# Designing a minibinder against Reinekea blandensis pyruvate kinase

Target sequence, possibly a single domain of the enzyme: MNAGNLRVTESVCKSAVNIAQDLSVDLIVVATEHGKSVKSVRKYFPRAQILALTRSTKTAQHLCLTKGVTTSHVEPFESSDSLYEKAKEKALQYGLAKSGDTIVVVAGALFESTNTVSVQIID

Starting binder, 67 residues: SRPYFLDEDGRLIPLDKDKSYTIKITEDGAFYVSDKNGPQAARTKSGKIKELDPSLTEDEVIEIINQ

Structure prediction before any mutation:
């Protein structure tokens, strides 16, 4: 990962925390392969809870040791829309959000190269 | 849809809290915002805020934001 991608990841994670606080969102969902974006989000001290989604069982096991982070192992997705639907599903499953809530989702292509912040409303 | 942009602290100022949207951030702090209808607005590399034609492809949006 080049230096430009690292700066983008930091900007995305900072923006996600700021957006969550400005909108009074109580949950940030982070799609991550290796846990880096979870670490980046945490360093901006979000008031929101963090739900990590990862395709990696090793990463899921690792993140279970991280205070303040709920972690779910998920199967690979074919699209960003599938990721957003899974984020909503897991948020409901773990009792971290309810229908009608707004959540923030941090992601990148295939859980790598984090470059996207999405605001999603749970149906 | 309304334009969105990051303020000086890196925050998006949302104009409509009741809609889902996605922000893609590129190097140099440029970004674009899209919703279910496609791209909506961008902040270019030079700092200009532009409304986007929702039918633009991602490659076309990238060309615009690199101005």
């Amino acid at each position: 990962m080049n230096a430009g991608n690292l700066r983008v990841t930091e900007s995305v994670c900072k923006s996600a925390v700021n957006i969550a606080q400005d909108l009074s969102v109580d949950l940030i969902v982070v799609a991550t392969e290796h846990g880096k974006s979870v670490k980046s989000v945490r360093k901006y001290f979000p008031r929101a809870q963090i739900l990590a989604l990862t395709r990696s069982t090793k990463t899921a096991q690792h993140l279970c040791l991280t205070k303040g982070v709920t972690t779910s192992h998920v199967e690979p997705f074919e699209s960003s829309d599938s990721l957003y639907e899974k984020a909503k599903e897991k948020a409901l499953q773990y009792g971290l959000a309810k229908s009608g809530d707004t959540i923030v989702v941090v992601a990148g292509a295939l859980f790598e190269s984090t470059n996207t912040v999405s605001v999603q409303i749970i149906d | 849809s309304r334009p969105y942009f990051l303020d000086e602290d890196g925050r998006l100022i949302p104009l409509d809290k009741d809609k889902s949207y996605t922000i893609k951030i590129t190097e140099d702090g440029a970004f674009y915002v899209s919703d279910k209808n496609g791209p909506q607005a961008a902040r270019t590399k030079s700092g200009k805020i532009k409304e986007l034609d929702p039918s633009l492809t991602e490659d076309e949006v990238i060309e615009i934001i690199n101005q």

The site on this pyruvate kinase centers on a strand, N115 to I121, and neighboring helix residues V12, I19 and L23. The binder's third strand pairs with the target strand through backbone hydrogen bonds from Y21, I23 and I25, while binder P14 and K17 rest against target L23.

All structures and effects here are computed, and none has experimental confirmation. Each variant is compared with the parent sequence, meaning the best design so far.

1. Is D18A/Y21F positive, negative or null for affinity? Prediction: Null, most likely. Binder loop residue 18 grazes target I121 either way. On the pairing strand, F21 lacks the tyrosine hydroxyl but keeps the packing and backbone pairing with target V119. The backbone bond to target S118 goes, binder S20 switches its hydrogen bond from target I121 to V119, and binder P14 gains target I19. The parent sequence stays.

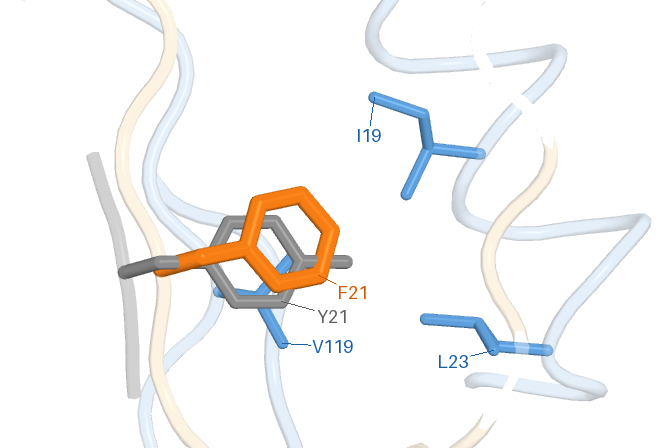
Y21F beside target I19, L23 and V119, with the old side chain gray, the new one orange and target residues blue. Each close-up shows one of several predicted models, with close polar atoms joined by dashes; only those that persist from model to model count as bonds in the text.

2. Does the D18N/Y21L variant bind the target more tightly than the parent sequence? Prediction: Yes, it binds more tightly. Binder N18 still grazes target I121. L21 keeps the backbone bonds to target S118 and V119 but lacks the ring's packing on V119. Binder P3 and L15 now meet target L23, L15 also reaches I19, and binder S20 loses its bond to I121. Better nonpolar coverage of the helix may explain the gain. Both substitutions carry forward.

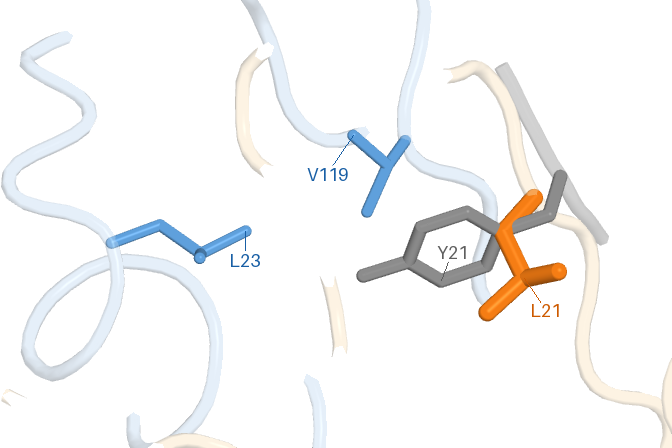
Y21L beside target L23 and V119.

3. Does I23L strengthen binding to the target? Prediction: No, binding gets weaker. This binder strand residue keeps its backbone bond and packing with target V117, but binder P3 loses target L23 and binder L15 loses target I19. Moving the side chain's branch point may disturb the fit against the helix. I23 stays.

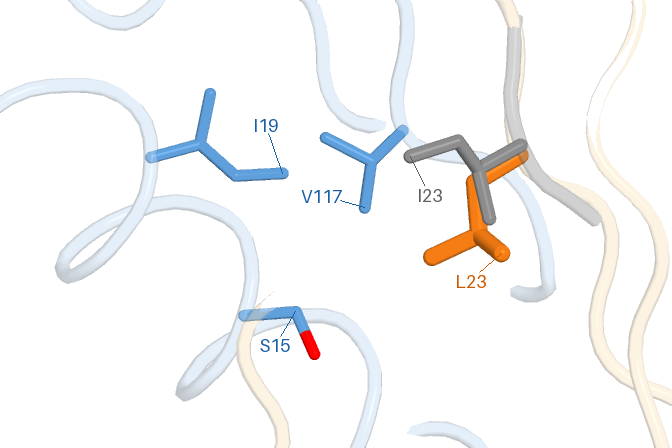
I23L with target S15, I19 and V117.

4. Is S20A/I23V expected to increase affinity? Prediction: No; a large decrease is expected. In the parent sequence, loop residue S20 brushes target V119, Q120 and I121, and I23 lies against target V117. The variant cannot be placed reliably on the target, so its contacts are unknown. A shorter side chain at 23 may leave a gap, but the two substitutions cannot be separated. Neither is kept.

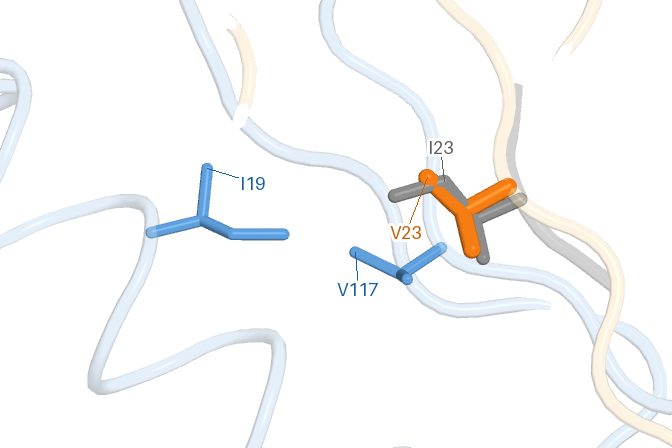
I23V near target I19 and V117.

5. Does K17D rate as positive, negative or null for affinity? Prediction: Strongly negative, most likely. Binder loop residue K17 lies against target L23 and T102 and makes a backbone hydrogen bond to T102. With D17, no dependable binding arrangement emerges. Aspartate reverses the charge and lacks lysine's long hydrocarbon stem, and either change could matter. K17 stays.

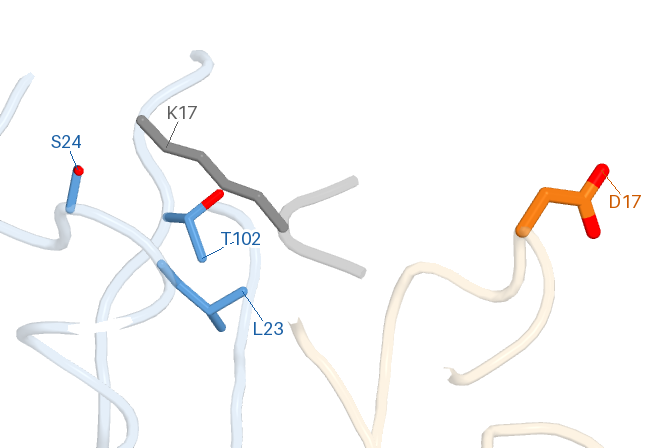
K17D laid onto the earlier design's pose, with target L23, S24 and T102.

6. Does the S20R/T22G variant bind more tightly than the parent sequence? Prediction: No; binding is much weaker. Binder S20 makes only light contact, whereas strand residue T22 both packs against and hydrogen-bonds to target S118. The variant's placement is uncertain. Glycine removes that side chain and tends to destabilize strands, a plausible cause, though the bulky arginine may contribute. Both are dropped.

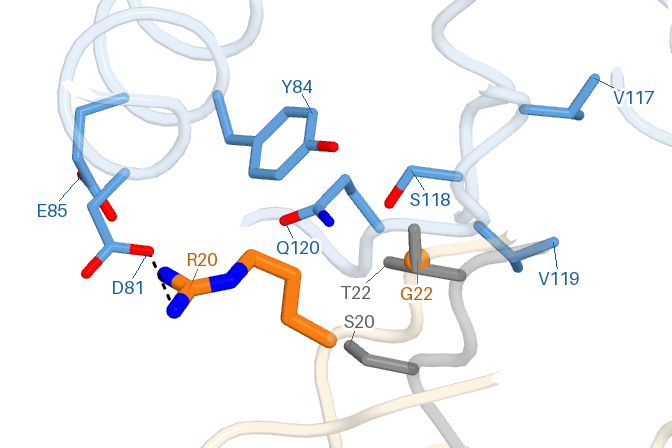
S20R/T22G with target residues including Y84, E85, S118 and Q120.

7. Does K17D/S20Y strengthen binding? Prediction: No, binding gets much weaker. These loop substitutions replace the lysine resting on target L23 and T102 and put a large ring where serine skims target V119 to I121. No trustworthy complex results. K17D alone is similarly damaging, so this says little about tyrosine. The parent sequence stands.

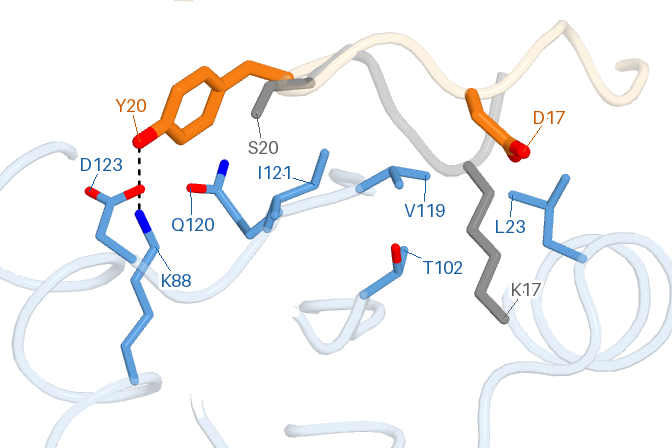
K17D/S20Y with target residues including L23, T102, Q120 and I121.

8. Is L21Q/I25V expected to increase affinity? Prediction: No; a decrease is expected. Both binder strand positions keep their backbone bonds, 21 to target S118 and V119, and 25 to N115. V25 retains target V12 and adds V8, while binder S20 regains its bond to target I121. These contacts do not explain the decline, although glutamine's polarity may suit the nonpolar surroundings poorly. Neither substitution is kept.

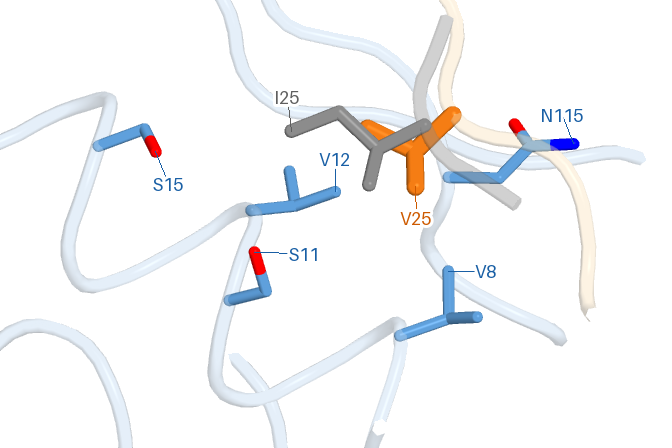
I25V among target V8, S11, V12, S15 and N115.

9. Is S1D/D16N positive, negative or null for affinity? Prediction: Strongly negative, most likely. S1, at the binder's N terminus, has no lasting target contact, and loop residue D16 only grazes target L23. The pair relocates a negative charge, and the variant has no reliable placement. Such sparse contacts leave the loss unexplained. Both are discarded.

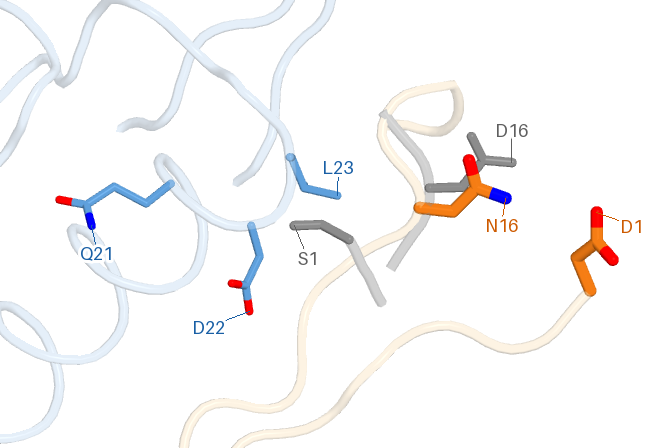
S1D/D16N with target Q21, D22 and L23.

10. Does the N18Q variant bind more tightly than the parent sequence? Prediction: No; binding is much weaker. Binder N18 only brushes target I121, and glutamine adds just one methylene, yet the complex becomes uncertain. The contacts offer no explanation. Aspartate and alanine both allow a defined interface in earlier designs, so this loop may prefer a short side chain. N18 stays.

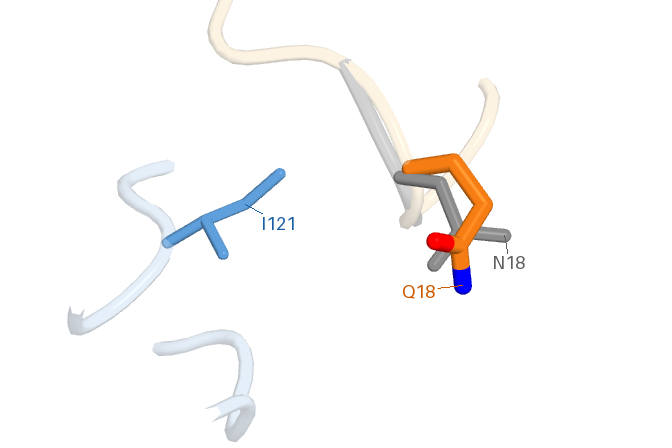
N18Q beside target I121.

11. Does L21K strengthen binding? Prediction: No, binding gets much weaker. Binder L21 bonds through its backbone to target S118 and V119. Lysine could in principle do the same, but the variant finds no convincing position. Since tyrosine, phenylalanine and leucine all fit here, a charge beside nonpolar target V119 is probably costly. L21 stays.

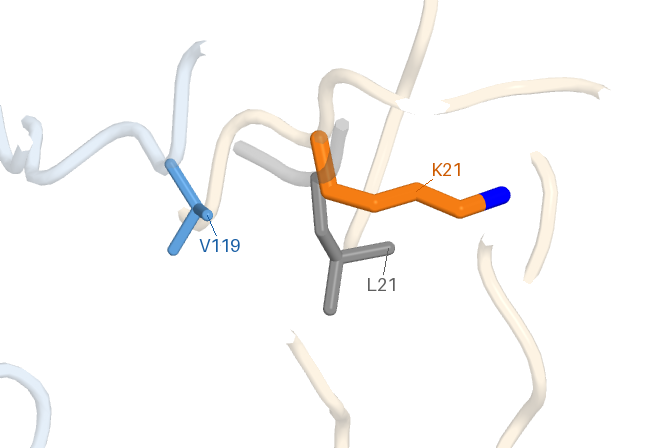
L21K beside target V119.

12. Is K17V/E27T expected to increase affinity? Prediction: No; a large decrease is expected. These binder loop positions flank the pairing strand, with K17 against target L23 and T102 and E27 against target G4. The new contacts cannot be assigned with confidence. Valine may lack lysine's reach, consistent with K17D, but E27T could share responsibility. Neither carries forward.

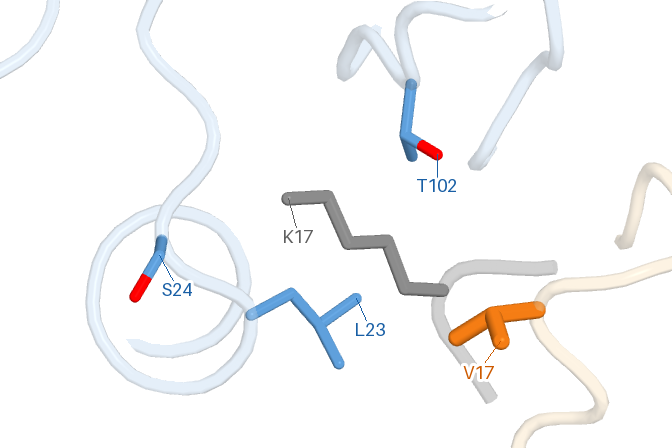
K17V with target L23, S24 and T102.

13. Does L21D/I23L rate as positive, negative or null for affinity? Prediction: Strongly negative, most likely. In the parent sequence, these strand residues pair with target V119 and V117; the variant has no well-defined complex. I23L alone costs less, suggesting that aspartate adds to the damage and that binder position 21 tolerates neither charge. Both are dropped.

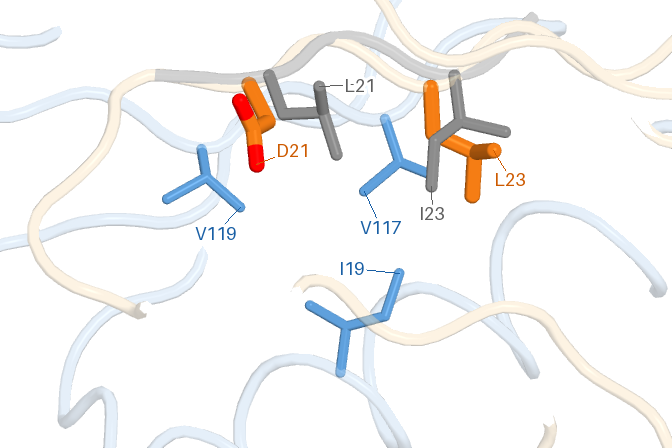
L21D/I23L with target I19, V117 and V119.

14. Does the K24H variant bind more tightly than the parent sequence? Prediction: Yes, it binds more tightly. Binder strand residue K24 only skims target N115 and T116. H24 settles against T116, and binder T22 gains contact with it too. A compact ring probably covers this threonine better than a flexible, charged chain does. K24H joins the parent sequence.

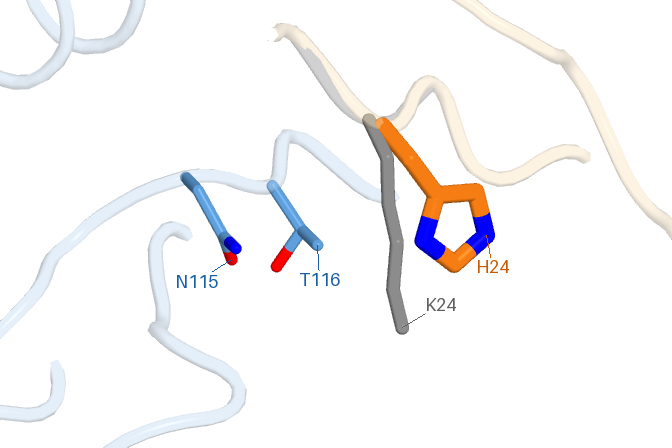
K24H beside target N115 and T116.

15. Does S20V/E27K strengthen binding? Prediction: Yes, it strengthens binding. Where binder S20 makes glancing contact, V20 packs against target Q120 and I121. In the loop beyond the strand's other end, K27 gives up glutamate's contact with target G4 and finds no steady replacement. Valine's added packing is the more visible explanation, but the charge reversal may also matter. Both carry forward.

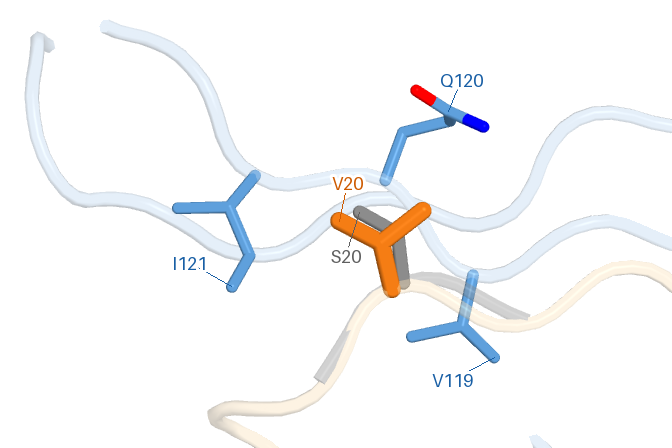
S20V with target V119, Q120 and I121.

16. Is K50I expected to increase affinity? Prediction: No; essentially no change is expected. Position 50 lies in the binder's sixth strand, where neither lysine nor isoleucine makes lasting target contact. Added hydrophobic surface presumably offers little without a partner. The parent sequence keeps K50.

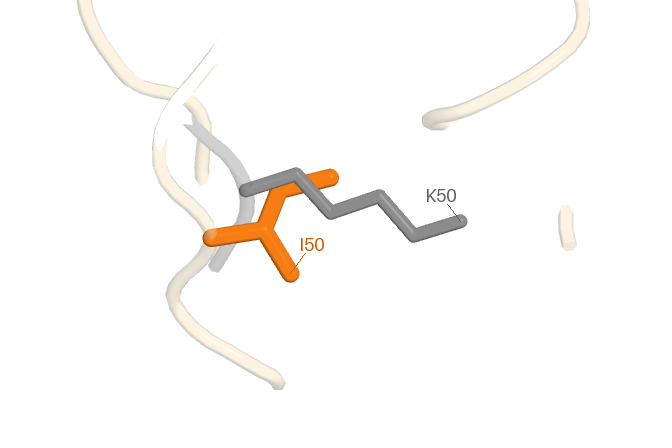
K50I, with no target residue close enough to be drawn.

17. Is R11S/V20K positive, negative or null for affinity? Prediction: Strongly negative, most likely. R11, in the binder's second strand, hydrogen-bonds to target S11, and binder V20 rests on target Q120 and I121. The variant's position is unresolved. Serine may be too short to keep the bond, and lysine may fit less snugly than valine; either could account for the loss. Neither is kept.

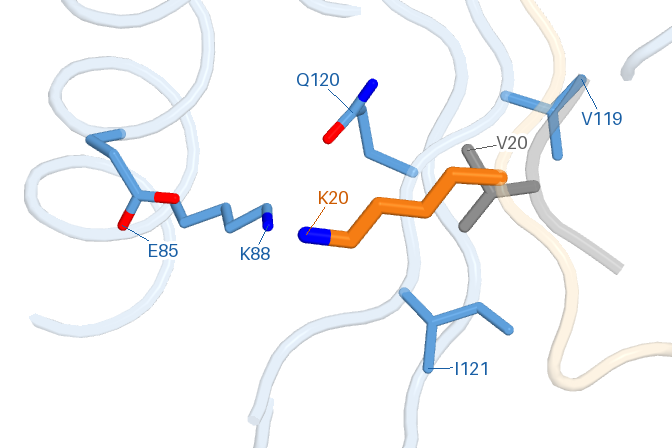
V20K with target E85, K88, V119, Q120 and I121.

18. Does the P14V/L15K variant bind more tightly than the parent sequence? Prediction: Yes, it binds more tightly. P14, in the binder's second strand, has no steady target contact in this parent sequence, whereas V14 meets target I19 and L23. Binder loop residue 15 grazes L23 either way, and binder E58 gains contact with target E112. Valine suits both a strand and a nonpolar patch, though its effect is not isolated. Both carry forward.

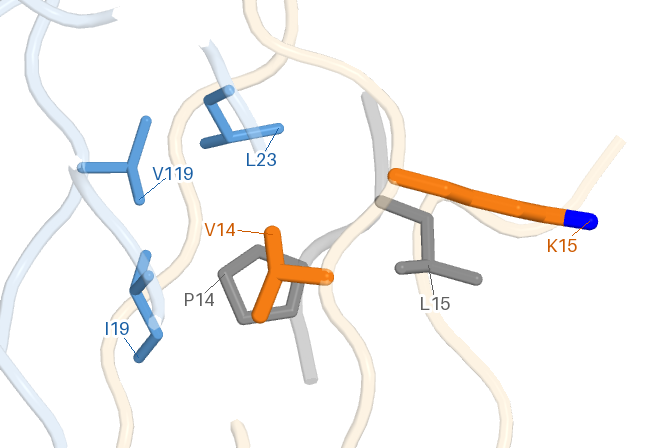
P14V/L15K with target I19, L23 and V119.

The best design overall carries P14V/L15K/D18N/S20V/Y21L/K24H/E27K. It is predicted to bind far better than the starting binder, with a confidently modelled interface.

Final sequence: SRPYFLDEDGRLIVKDKNKVLTIHITKDGAFYVSDKNGPQAARTKSGKIKELDPSLTEDEVIEIINQ

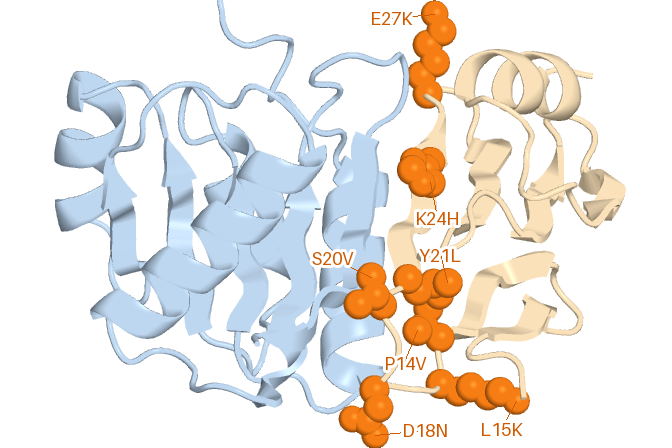
The final complex, with the target pale blue, the binder pale orange and side chains that differ from the start as orange spheres.

For this target, the predictions favor a binder strand whose positions 21, 23 and 25 pair with the backbone of target V119, V117 and N115. Nonpolar side chains suit these positions: leucine at 21, isoleucine at 23, and isoleucine at 25 against target V12. Between them, binder T22 and H24 cover the more polar target S118, T116 and T114, with T22 supplying a hydrogen bond.

Around that strand, the favored binder has valine at 14 against target I19 and L23, lysine at 17 reaching target L23 and T102, and valine at 20 against target Q120 and I121. Support for both valines and for L21 comes partly or wholly from paired substitutions.

The predictions argue against a charge at binder position 21, aspartate at 17, glutamine at 18 and leucine at 23. Glycine at 22, long or bulky residues at 20 and loss of R11 are also suspect, though each appears only alongside another change. Light contact does not make a position safe to alter, as the large predicted losses with N18Q and S1D/D16N show.